Nanobody variants against an RNase H type-1 domain-containing protein

Target, an RNase H type-1 domain-containing protein from Acereae: MADLKNCSIAWNPPAQEWIKLNVDGSRNPVLGTIAAGGVIRDHRKKWLSGFALNKGTDSVNEAEVWGIFEGLKLVWKEGHKKVVVESDSQNVVLLLTKTSSINHPLLSIIQACKDMIACDWSCHILHAYRETNRVDDGLACLGHSLDLGITIFKGPPSQIIGVLEDDFKGTSFARRVPIL

Starting nanobody, numbered sequentially along its chain: QVQLVESGGGSVQAGGSLRLSCAASGSILKIVSMGWFRQAPGKEREGVAALDILYGKTYYANSVKGRFTVSLDNAKNTVYLQMNSLKPEDTALYYCAANTNVPDDPLSSEEYNYWGQGTQVTVSA

The predicted pose of the binder on its target:
């Protein structure tokens, strides 16, 4: 077994002049639906916008990639030019940041994300641990019960107020990670 | 590609101050970290200070902590190193470096892909 250490992790705001977009996907095995959620916050931890996406039952697609696409469009529409996108899927982060995935089953949505990333802005896709990605997880879960398509939240819905306050307070979690 | 140009070096007496500047240009939208390194004659290059651009976090070598401050001017795409209480052992060629990936060790020179030409700092006793 590799040596492990305890790390204290928490959701952290972006630097001044940046915004952070946290995105998560969700699958409801009972309904057979996929959904995504995302939240945009600034360096003062202020809620700027949020969204939930109900993709319905006709897709086996990676919900998080769709969430990133819709989140990037929202960030762009709102005029932000410096964005950190966080996803708790290492596979999705790798897929969007490397140059060689032309045969992936989700090629068209992956390319659309890459096109948005390549726009005239500072846009970075990074991995975050799931413990620090709870607001967007809550929004993704809510998406299953909303109308098909995207729903925009100017203010936080009641379902995620608790986890939003945890992030604002800097609530931390212990995580054991390998020492390299 | 990314171009880094340092300035602000010079000679100063011990106890004095200098401010180094590093102007970044070119394909800078992908930069996530910038750092200052130094190399004295006959010694290995060592990390001095670094800045995480995405999260605003700063890092310092123990030998300079409390004396040096790294900062960023976003409007000018310029990183500064404010060096106070300078000592003769701070004499070195100072380099600015940048990276497009988040470094595991922000003060390790092996983490950085782009380098400036260096600016000389000389501190006399």
């Amino acid at each position: 077994m590799a040596d492990l250490k305890n790390c204290s992790i928490a959701w952290n705001p972006p630097a001044q002049e940046w915004i952070k977009l946290n995105v998560d996907g969700s699958r409801n095995p009972v309904l057979g639906t996929i959904a995504a959620g995302g939240v945009i916050r600034d360096h003062r931890k202020k809620w700027l916008s949020g969204f939930a996406l109900n993709k319905g039952t006709d897709s086996v697609n990676e919900a998080e990639v769709w969430g990133i696409f819709e989140g990037l469009k929202l960030v762009w529409k709102e005029g932000h030019k410096k964005v950190v996108v966080e996803s708790d899927s290492q596979n999705v982060v790798l897929l969007l940041t490397k140059t060689s995935s032309i045969n992936h089953p989700l090629l068209s949505i992956i390319q659309a994300c890459k096109d948005m990333i390549a726009c005239d802005w500072s846009c970075h896709i990074l991995h975050a641990y799931r413990e620090t990605n709870r607001v967007d997880d809550g929004l993704a879960c809510l998406g299953h019960s909303l109308d098909l398509g995207i729903t925009i939240f100017k203010g936080p819905p009641s379902q995620i107020i608790g986890v939003l306050e945890d992030d604002f307070k800097g609530t931390s979690f212990a995580r054991r990670v390998p020492i390299l | 590609q990314v171009q880094l140009v340092e300035s602000g070096g010079g000679s100063v007496q011990a106890g004095g101050s200098l401010r180094l500047s590093c102007a970044a240009s070119g394909s800078i939208l992908k930069i996530v970290s910038m750092g200052w390194f130094r190399q004295a004659p006959g010694k290995e290059r060592e990390g001095v200070a670094a800045l995480d651009i995405l999260y605003g976090k700063t890092y310092y070598a123990n030998s300079v902590k409390g004396r040096f401050t790294v900062s960023l001017d976003n409007a000018k795409n310029t990183v500064y190193l404010q060096m106070n209480s300078l000592k003769p052992e701070d004499t070195a060629l100072y380099y600015c470096a940048a990276n497009t990936n988040v470094p595991d060790d922000p003060l390790s020179s092996e983490e950085y892909n782009y380098w400036g030409q260096g600016t000389q700092v000389t501190v006399s006793a």

All structures and binding effects described here are predicted by computation; none has been measured in a laboratory.

1. Q: Is the variant with Leu29 to Trp and Ile31 to Leu worth pursuing for binding? A: No, it is predicted to bind worse than the template, the best design so far, which remains the starting nanobody. Neither design settles into a reliable position on the target, so contacts cannot explain the effect of these CDR1 changes.

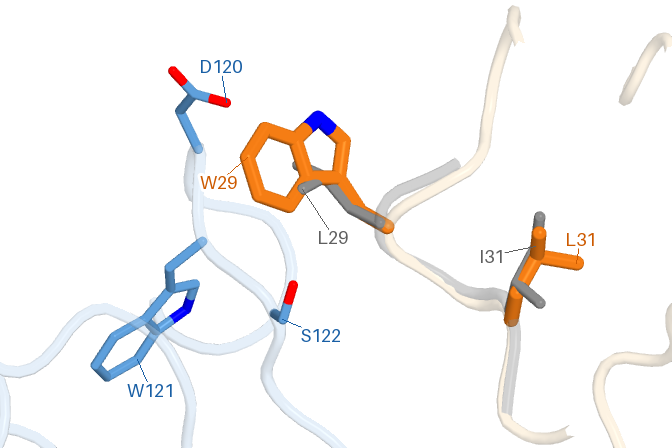
Leu29 to Trp and Ile31 to Leu near target Asp120, Trp121 and Ser122, with old side chains gray, new ones orange and target residues blue. Here and below, any dashes link polar atoms that lie close in one sampled model; a bond that most other predictions lack is treated as absent in the text.

2. Q: In what direction, if any, would Met34 to Phe, Leu54 to Pro, Lys57 to Thr and Glu110 to Asp move binding? A: Downward, by prediction, so the template stays. The changes span all three CDRs and the binding position remains uncertain, leaving no way to single one out.

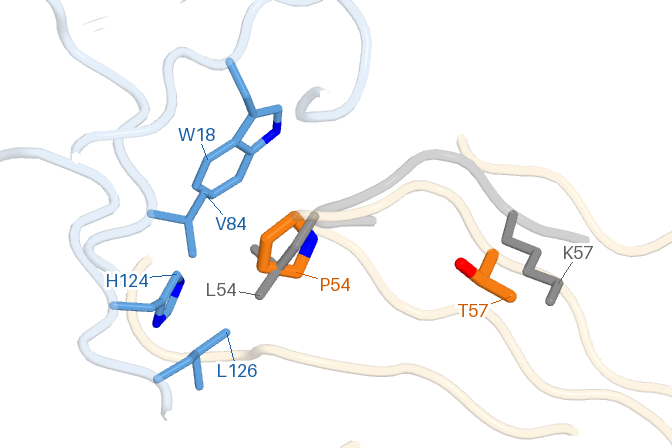
Leu54 to Pro and Lys57 to Thr, with target Trp18, Val84, His124 and Leu126.

3. Q: If we make Leu54 to Pro and Tyr55 to Leu, do we lose affinity? A: No, we are predicted to gain it, and this becomes the template. A well-defined complex now appears. In CDR2, Pro54 forms a backbone-to-backbone hydrogen bond with target Ala15 and rests against target Trp18, Val84 and His124, while Leu55 meets target Val84 and Leu126. Proline may stiffen the loop against this largely hydrophobic strand surface, although it also appears in variant 2, so its surroundings seem to matter.

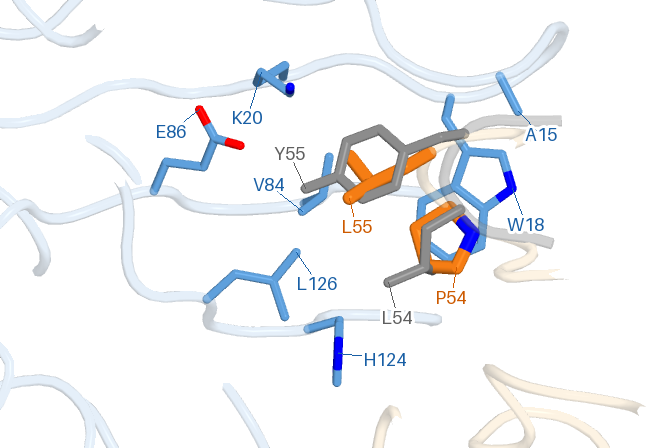
Leu54 to Pro and Tyr55 to Leu, with target residues including Ala15, Trp18, Val84, His124 and Leu126.

4. Q: Does the Val32 to Ala variant gain or lose affinity compared with the template? A: It gains predicted affinity and is carried forward. Both side chains at this CDR1 position lie against target His124, so no new contact explains the gain. The smaller alanine may let the loop sit more comfortably against the histidine ring.

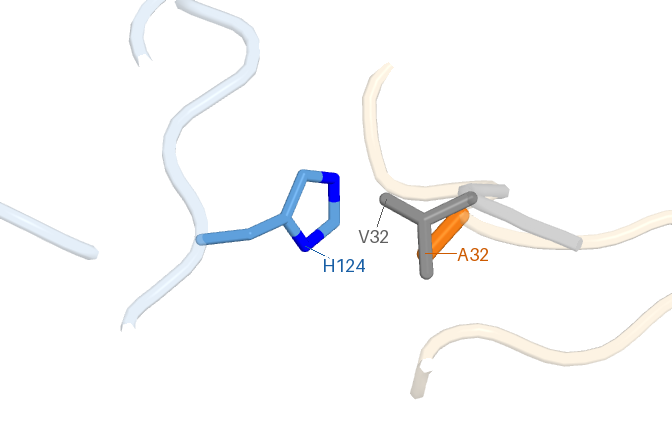
Val32 to Ala beside target His124.

5. Q: In terms of binding, is the variant with Leu29 to Asn, Asn99 to Leu, Thr100 to Leu and Asn101 to Lys an improvement or a regression? A: A predicted improvement, and all four changes enter the template. Leu29 only leans on target Asp120, whereas Asn29 hydrogen bonds to it, while keeping the packing on target Trp121 and the backbone hydrogen bond to target Ser122. In CDR3, positions 99 and 101 have no lasting contact before or after, and position 100 still just grazes target His124. An amide partner for the aspartate is a plausible reason for the gain, but it is not tested alone.

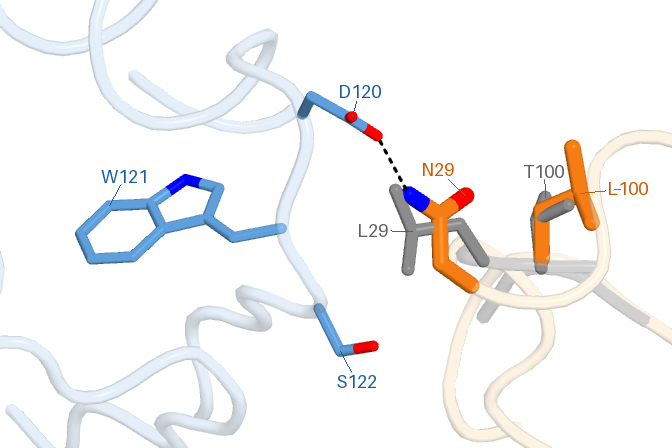
Leu29 to Asn and Thr100 to Leu, with target Asp120, Trp121 and Ser122.

6. Q: Is the variant with Ile28 to Thr and Asn113 to Asp worth pursuing? A: Not for binding; the prediction is about unchanged, and the template stays. Neither CDR1 position 28 nor CDR3 position 113 engages the target consistently in either form, which may be why added polarity and charge matter little there.

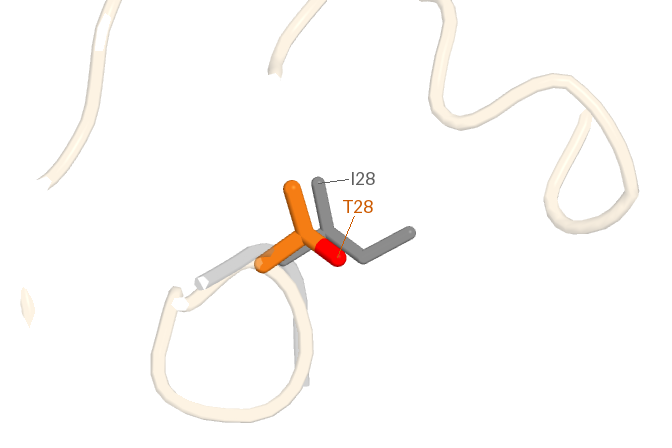
Ile28 to Thr, with no target residue near enough to draw.

7. Q: In what direction, if any, would Asn29 to Tyr and Lys30 to Leu move binding? A: Sharply downward in the prediction, so both are discarded. In the template, Asn29 bonds to target Asp120 and Ser122, and Lys30 hydrogen bonds to the backbone of target Ile117, Cys119 and Trp121, where a helix runs into a loop. The variant no longer docks convincingly. Leucine cannot replace lysine's amino group as a donor to backbone carbonyls, and tyrosine may be too bulky, but their effects cannot be separated.

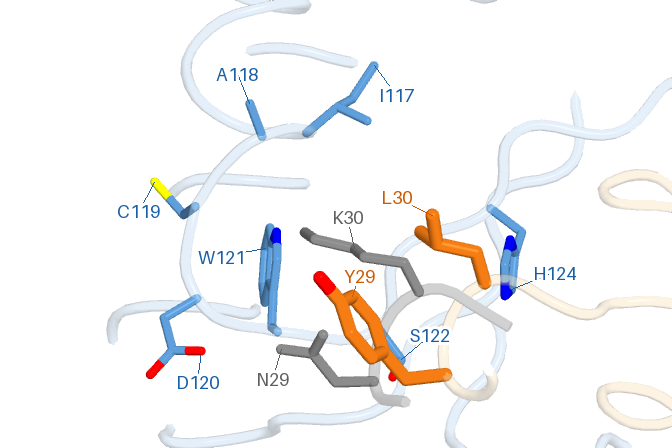
Asn29 to Tyr and Lys30 to Leu beside target residues Ile117 through Ser122 and His124.

8. Q: If we make Ile53 to Leu and Leu55 to Tyr, do we lose affinity? A: No, predicted affinity is about the same, and the template is retained. Position 53 trades packing on target Trp18 for a backbone hydrogen bond to it. Tyr55 keeps leucine's contacts with target Val84 and Leu126, reaches target Lys20 and Glu86, and hydrogen bonds to that glutamate. The extra contacts bring no net gain, perhaps because lost packing or the cost of shedding water offsets them. Tyrosine's acceptability here also hints that Pro54 matters in variant 3.

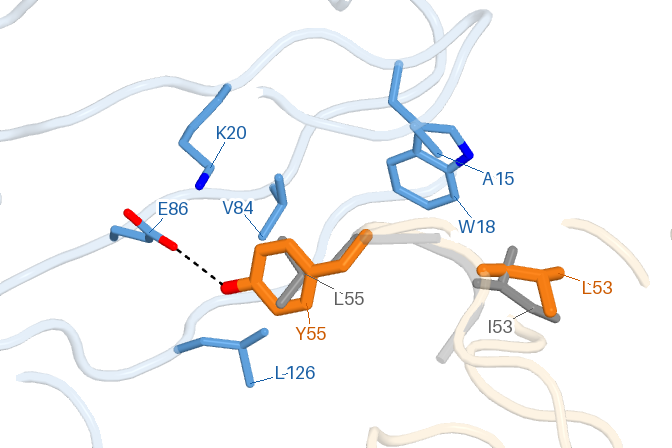
Ile53 to Leu and Leu55 to Tyr, with target residues including Trp18, Lys20, Val84, Glu86 and Leu126.

9. Q: Does Ile28 to Thr alone gain or lose affinity compared with the template? A: Neither; predicted affinity is roughly conserved, and the change is not adopted. Neither side chain holds a contact with the target. Together with variant 6, this suggests that Asn113 to Asp is also close to neutral.

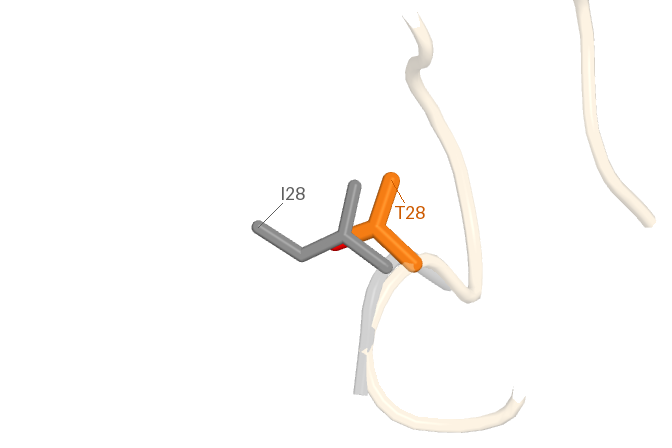
Ile28 to Thr, with no target residue within drawing range.

10. Q: In terms of binding, is Ile53 to Val an improvement or a regression? A: Neither; it is predicted to perform on par, so Ile53 stays. Valine still sits against target Trp18, suggesting that the shorter branched side chain covers the ring adequately. The binder's framework residue Asn74 also picks up contact with target Glu17, without evident benefit.

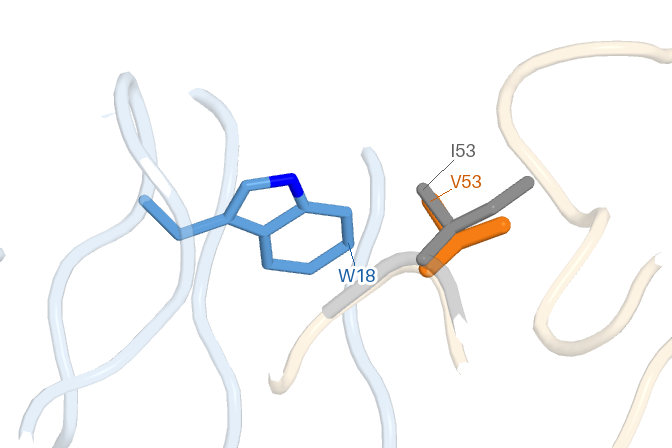
Ile53 to Val beside target Trp18.

11. Q: Is the variant with Ile31 to Tyr and Leu55 to Lys worth pursuing for binding? A: No, it is predicted to bind far worse and is dropped. In the template, Ile31 only brushes target His124, while Leu55 covers target Val84 and Leu126. The variant has no dependable binding position. Lysine may be unwelcome on that hydrophobic patch near target Lys20, though the larger Tyr31 could also disturb CDR1.

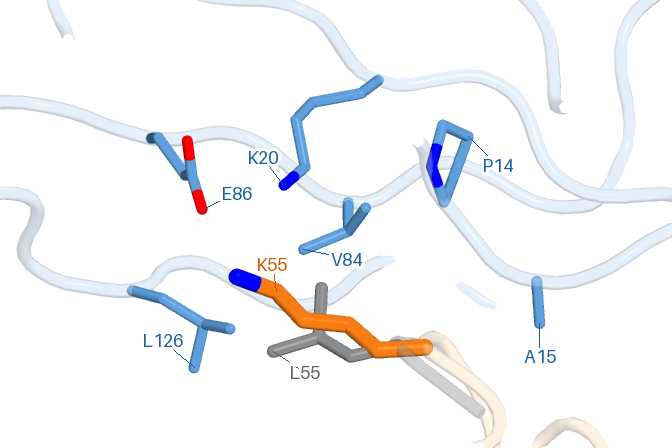
Leu55 to Lys, with the variant overlaid on the earlier design's pose, near target Lys20, Val84, Glu86 and Leu126.

12. Q: In what direction, if any, would Asp52 to Asn and Pro106 to Leu move binding? A: Upward, by prediction, and both join the template. In CDR2, Asp52 has no persistent contact and Asn52 only skims target Leu126; CDR3 position 106 has none before or after. These contacts do not explain the gain. Removing a charge near a hydrophobic surface or altering CDR3's shape might contribute.

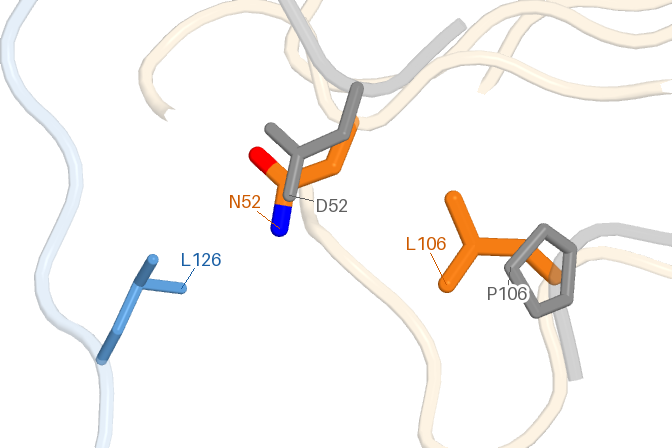
Asp52 to Asn and Pro106 to Leu, with target Leu126.

13. Q: If we make Asn29 to Asp and Lys30 to Thr, do we lose affinity? A: Yes, predicted affinity falls steeply, and the template stands. Asp29 keeps the backbone hydrogen bond to target Ser122 but loses the bond to target Asp120. Thr30 gives up lysine's bonds to the target backbone at Ile117, Cys119 and Trp121 and merely grazes target His124. Aspartate lacks asparagine's donor group and threonine lacks lysine's reach, so both probably weaken the CDR1 anchor.

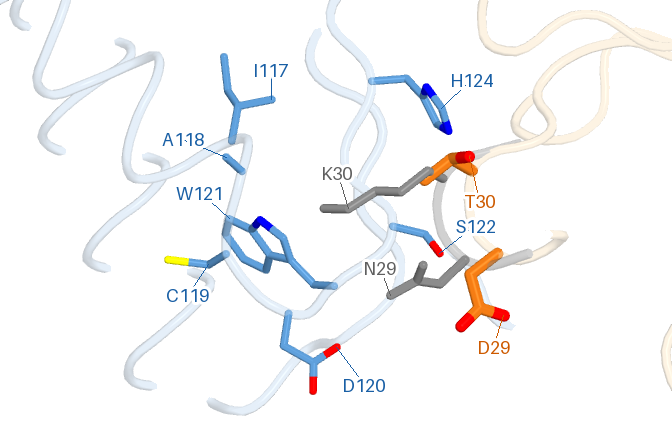
Asn29 to Asp and Lys30 to Thr beside target residues Ile117 through Ser122 and His124.

14. Q: Does the variant with Ile53 to Leu, Leu55 to Trp, Gly56 to Ala and Leu100 to Ile gain or lose affinity? A: It loses a great deal of predicted affinity and is set aside. Trp55 hydrogen bonds to target Glu86 and keeps target Leu126, but leaves target Val84. Ala56 presses on target Ala15, which glycine hardly reaches. Leu53 makes only faint contact with target Ala15 and Trp18, and the binder's Pro54 comes off target His124. The binder's Asn74 meets target Glu17, and position 100 still grazes target His124. Since Leu53 is tolerated in variant 8, added bulk at 55 and 56 may be pushing CDR2 out of place.

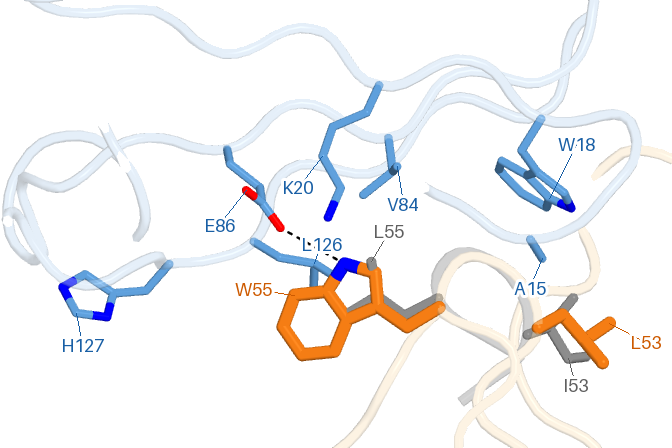
Ile53 to Leu and Leu55 to Trp, with target residues including Ala15, Trp18, Val84, Glu86 and Leu126.

15. Q: In terms of binding, is the variant with Leu100 to Phe and Lys101 to Met an improvement or a regression? A: Neither; it is predicted to match the template, which is kept. Phe100, like leucine, scarcely reaches target His124, and Met101 adds only a glancing contact with target Lys98. These CDR3 positions appear too peripheral for the added hydrophobic surface to help.

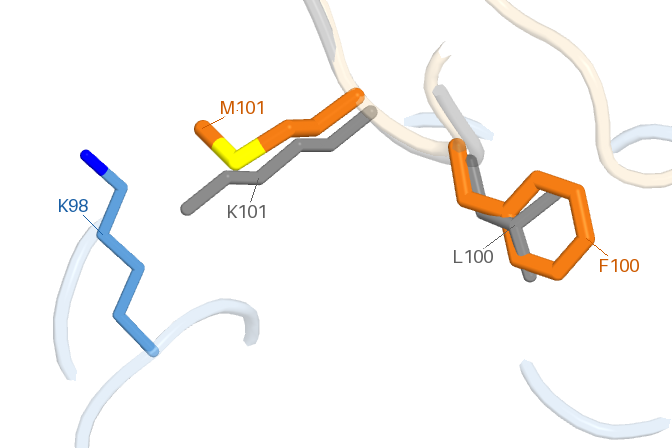
Leu100 to Phe and Lys101 to Met, with target Lys98.

16. Q: Is the variant with Asn29 to Asp and Leu55 to Val worth pursuing for binding? A: No, it is predicted to bind far worse, and the template stays. Asp29 retains the backbone bond to target Ser122, but puts a negative charge beside target Asp120 in place of a hydrogen bond. Val55 exchanges leucine's firm packing on target Val84 and Leu126 for light touches on these and on target Pro13, Pro14, Ala15 and Lys20. Repulsion and looser packing could both contribute.

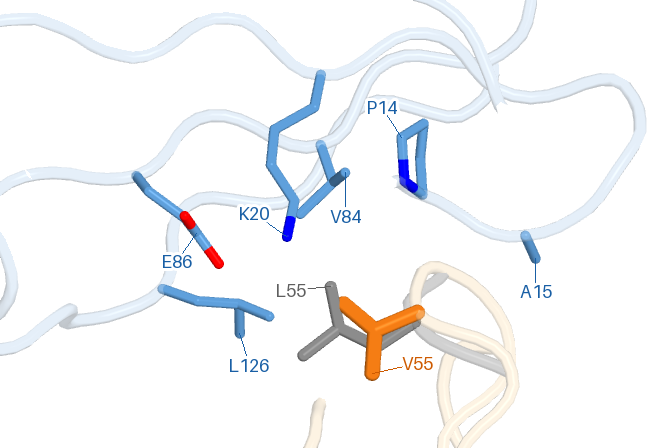
Leu55 to Val, with target residues including Pro14, Ala15, Lys20, Val84 and Leu126.

The best design overall is variant 12, which carries the changes from variants 3, 4 and 5 as well. It has a confidently modelled interface and is predicted to bind far better than the starting nanobody.

Final sequence: QVQLVESGGGSVQAGGSLRLSCAASGSINKIASMGWFRQAPGKEREGVAALNIPLGKTYYANSVKGRFTVSLDNAKNTVYLQMNSLKPEDTALYYCAALLKVPDDLLSSEEYNYWGQGTQVTVSA

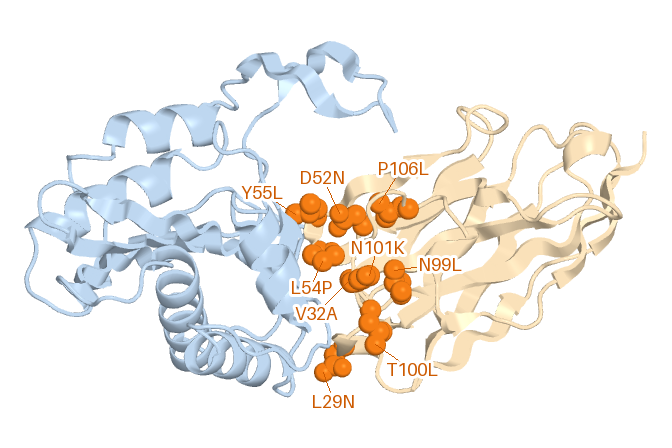
The whole final complex, with the target pale blue, the binder pale orange and side chains that differ from the start as orange spheres.

The predictions favor a binder that holds this target in two places. CDR1 supplies the polar anchor: a neutral hydrogen-bond donor, Asn29, for target Asp120, and a long, positively charged Lys30 for the target backbone at Ile117, Cys119 and Trp121. Nearby, a small Ala32 is preferred to valine against target His124. CDR2 supplies most of the hydrophobic contact: Ile or Val at 53 on target Trp18, Pro54 against target Trp18, Val84 and His124, and Leu55 on target Val84 and Leu126, with Tyr55 comparable when paired with Leu53. CDR3 adds Val102 on target Leu126, a position never varied. Asn52 and Leu106 are favored as a pair, for reasons the contacts leave open.

The predictions argue against a negative charge or a bulky ring at binder position 29, replacing Lys30, putting lysine or valine at 55, and crowding positions 55 and 56, although each of these is seen only alongside other changes. Extra contacts at the edge, such as those to target Glu17, Glu86 or Lys98, come with no predicted gain, so the polar anchor and the close hydrophobic fit are the features to preserve.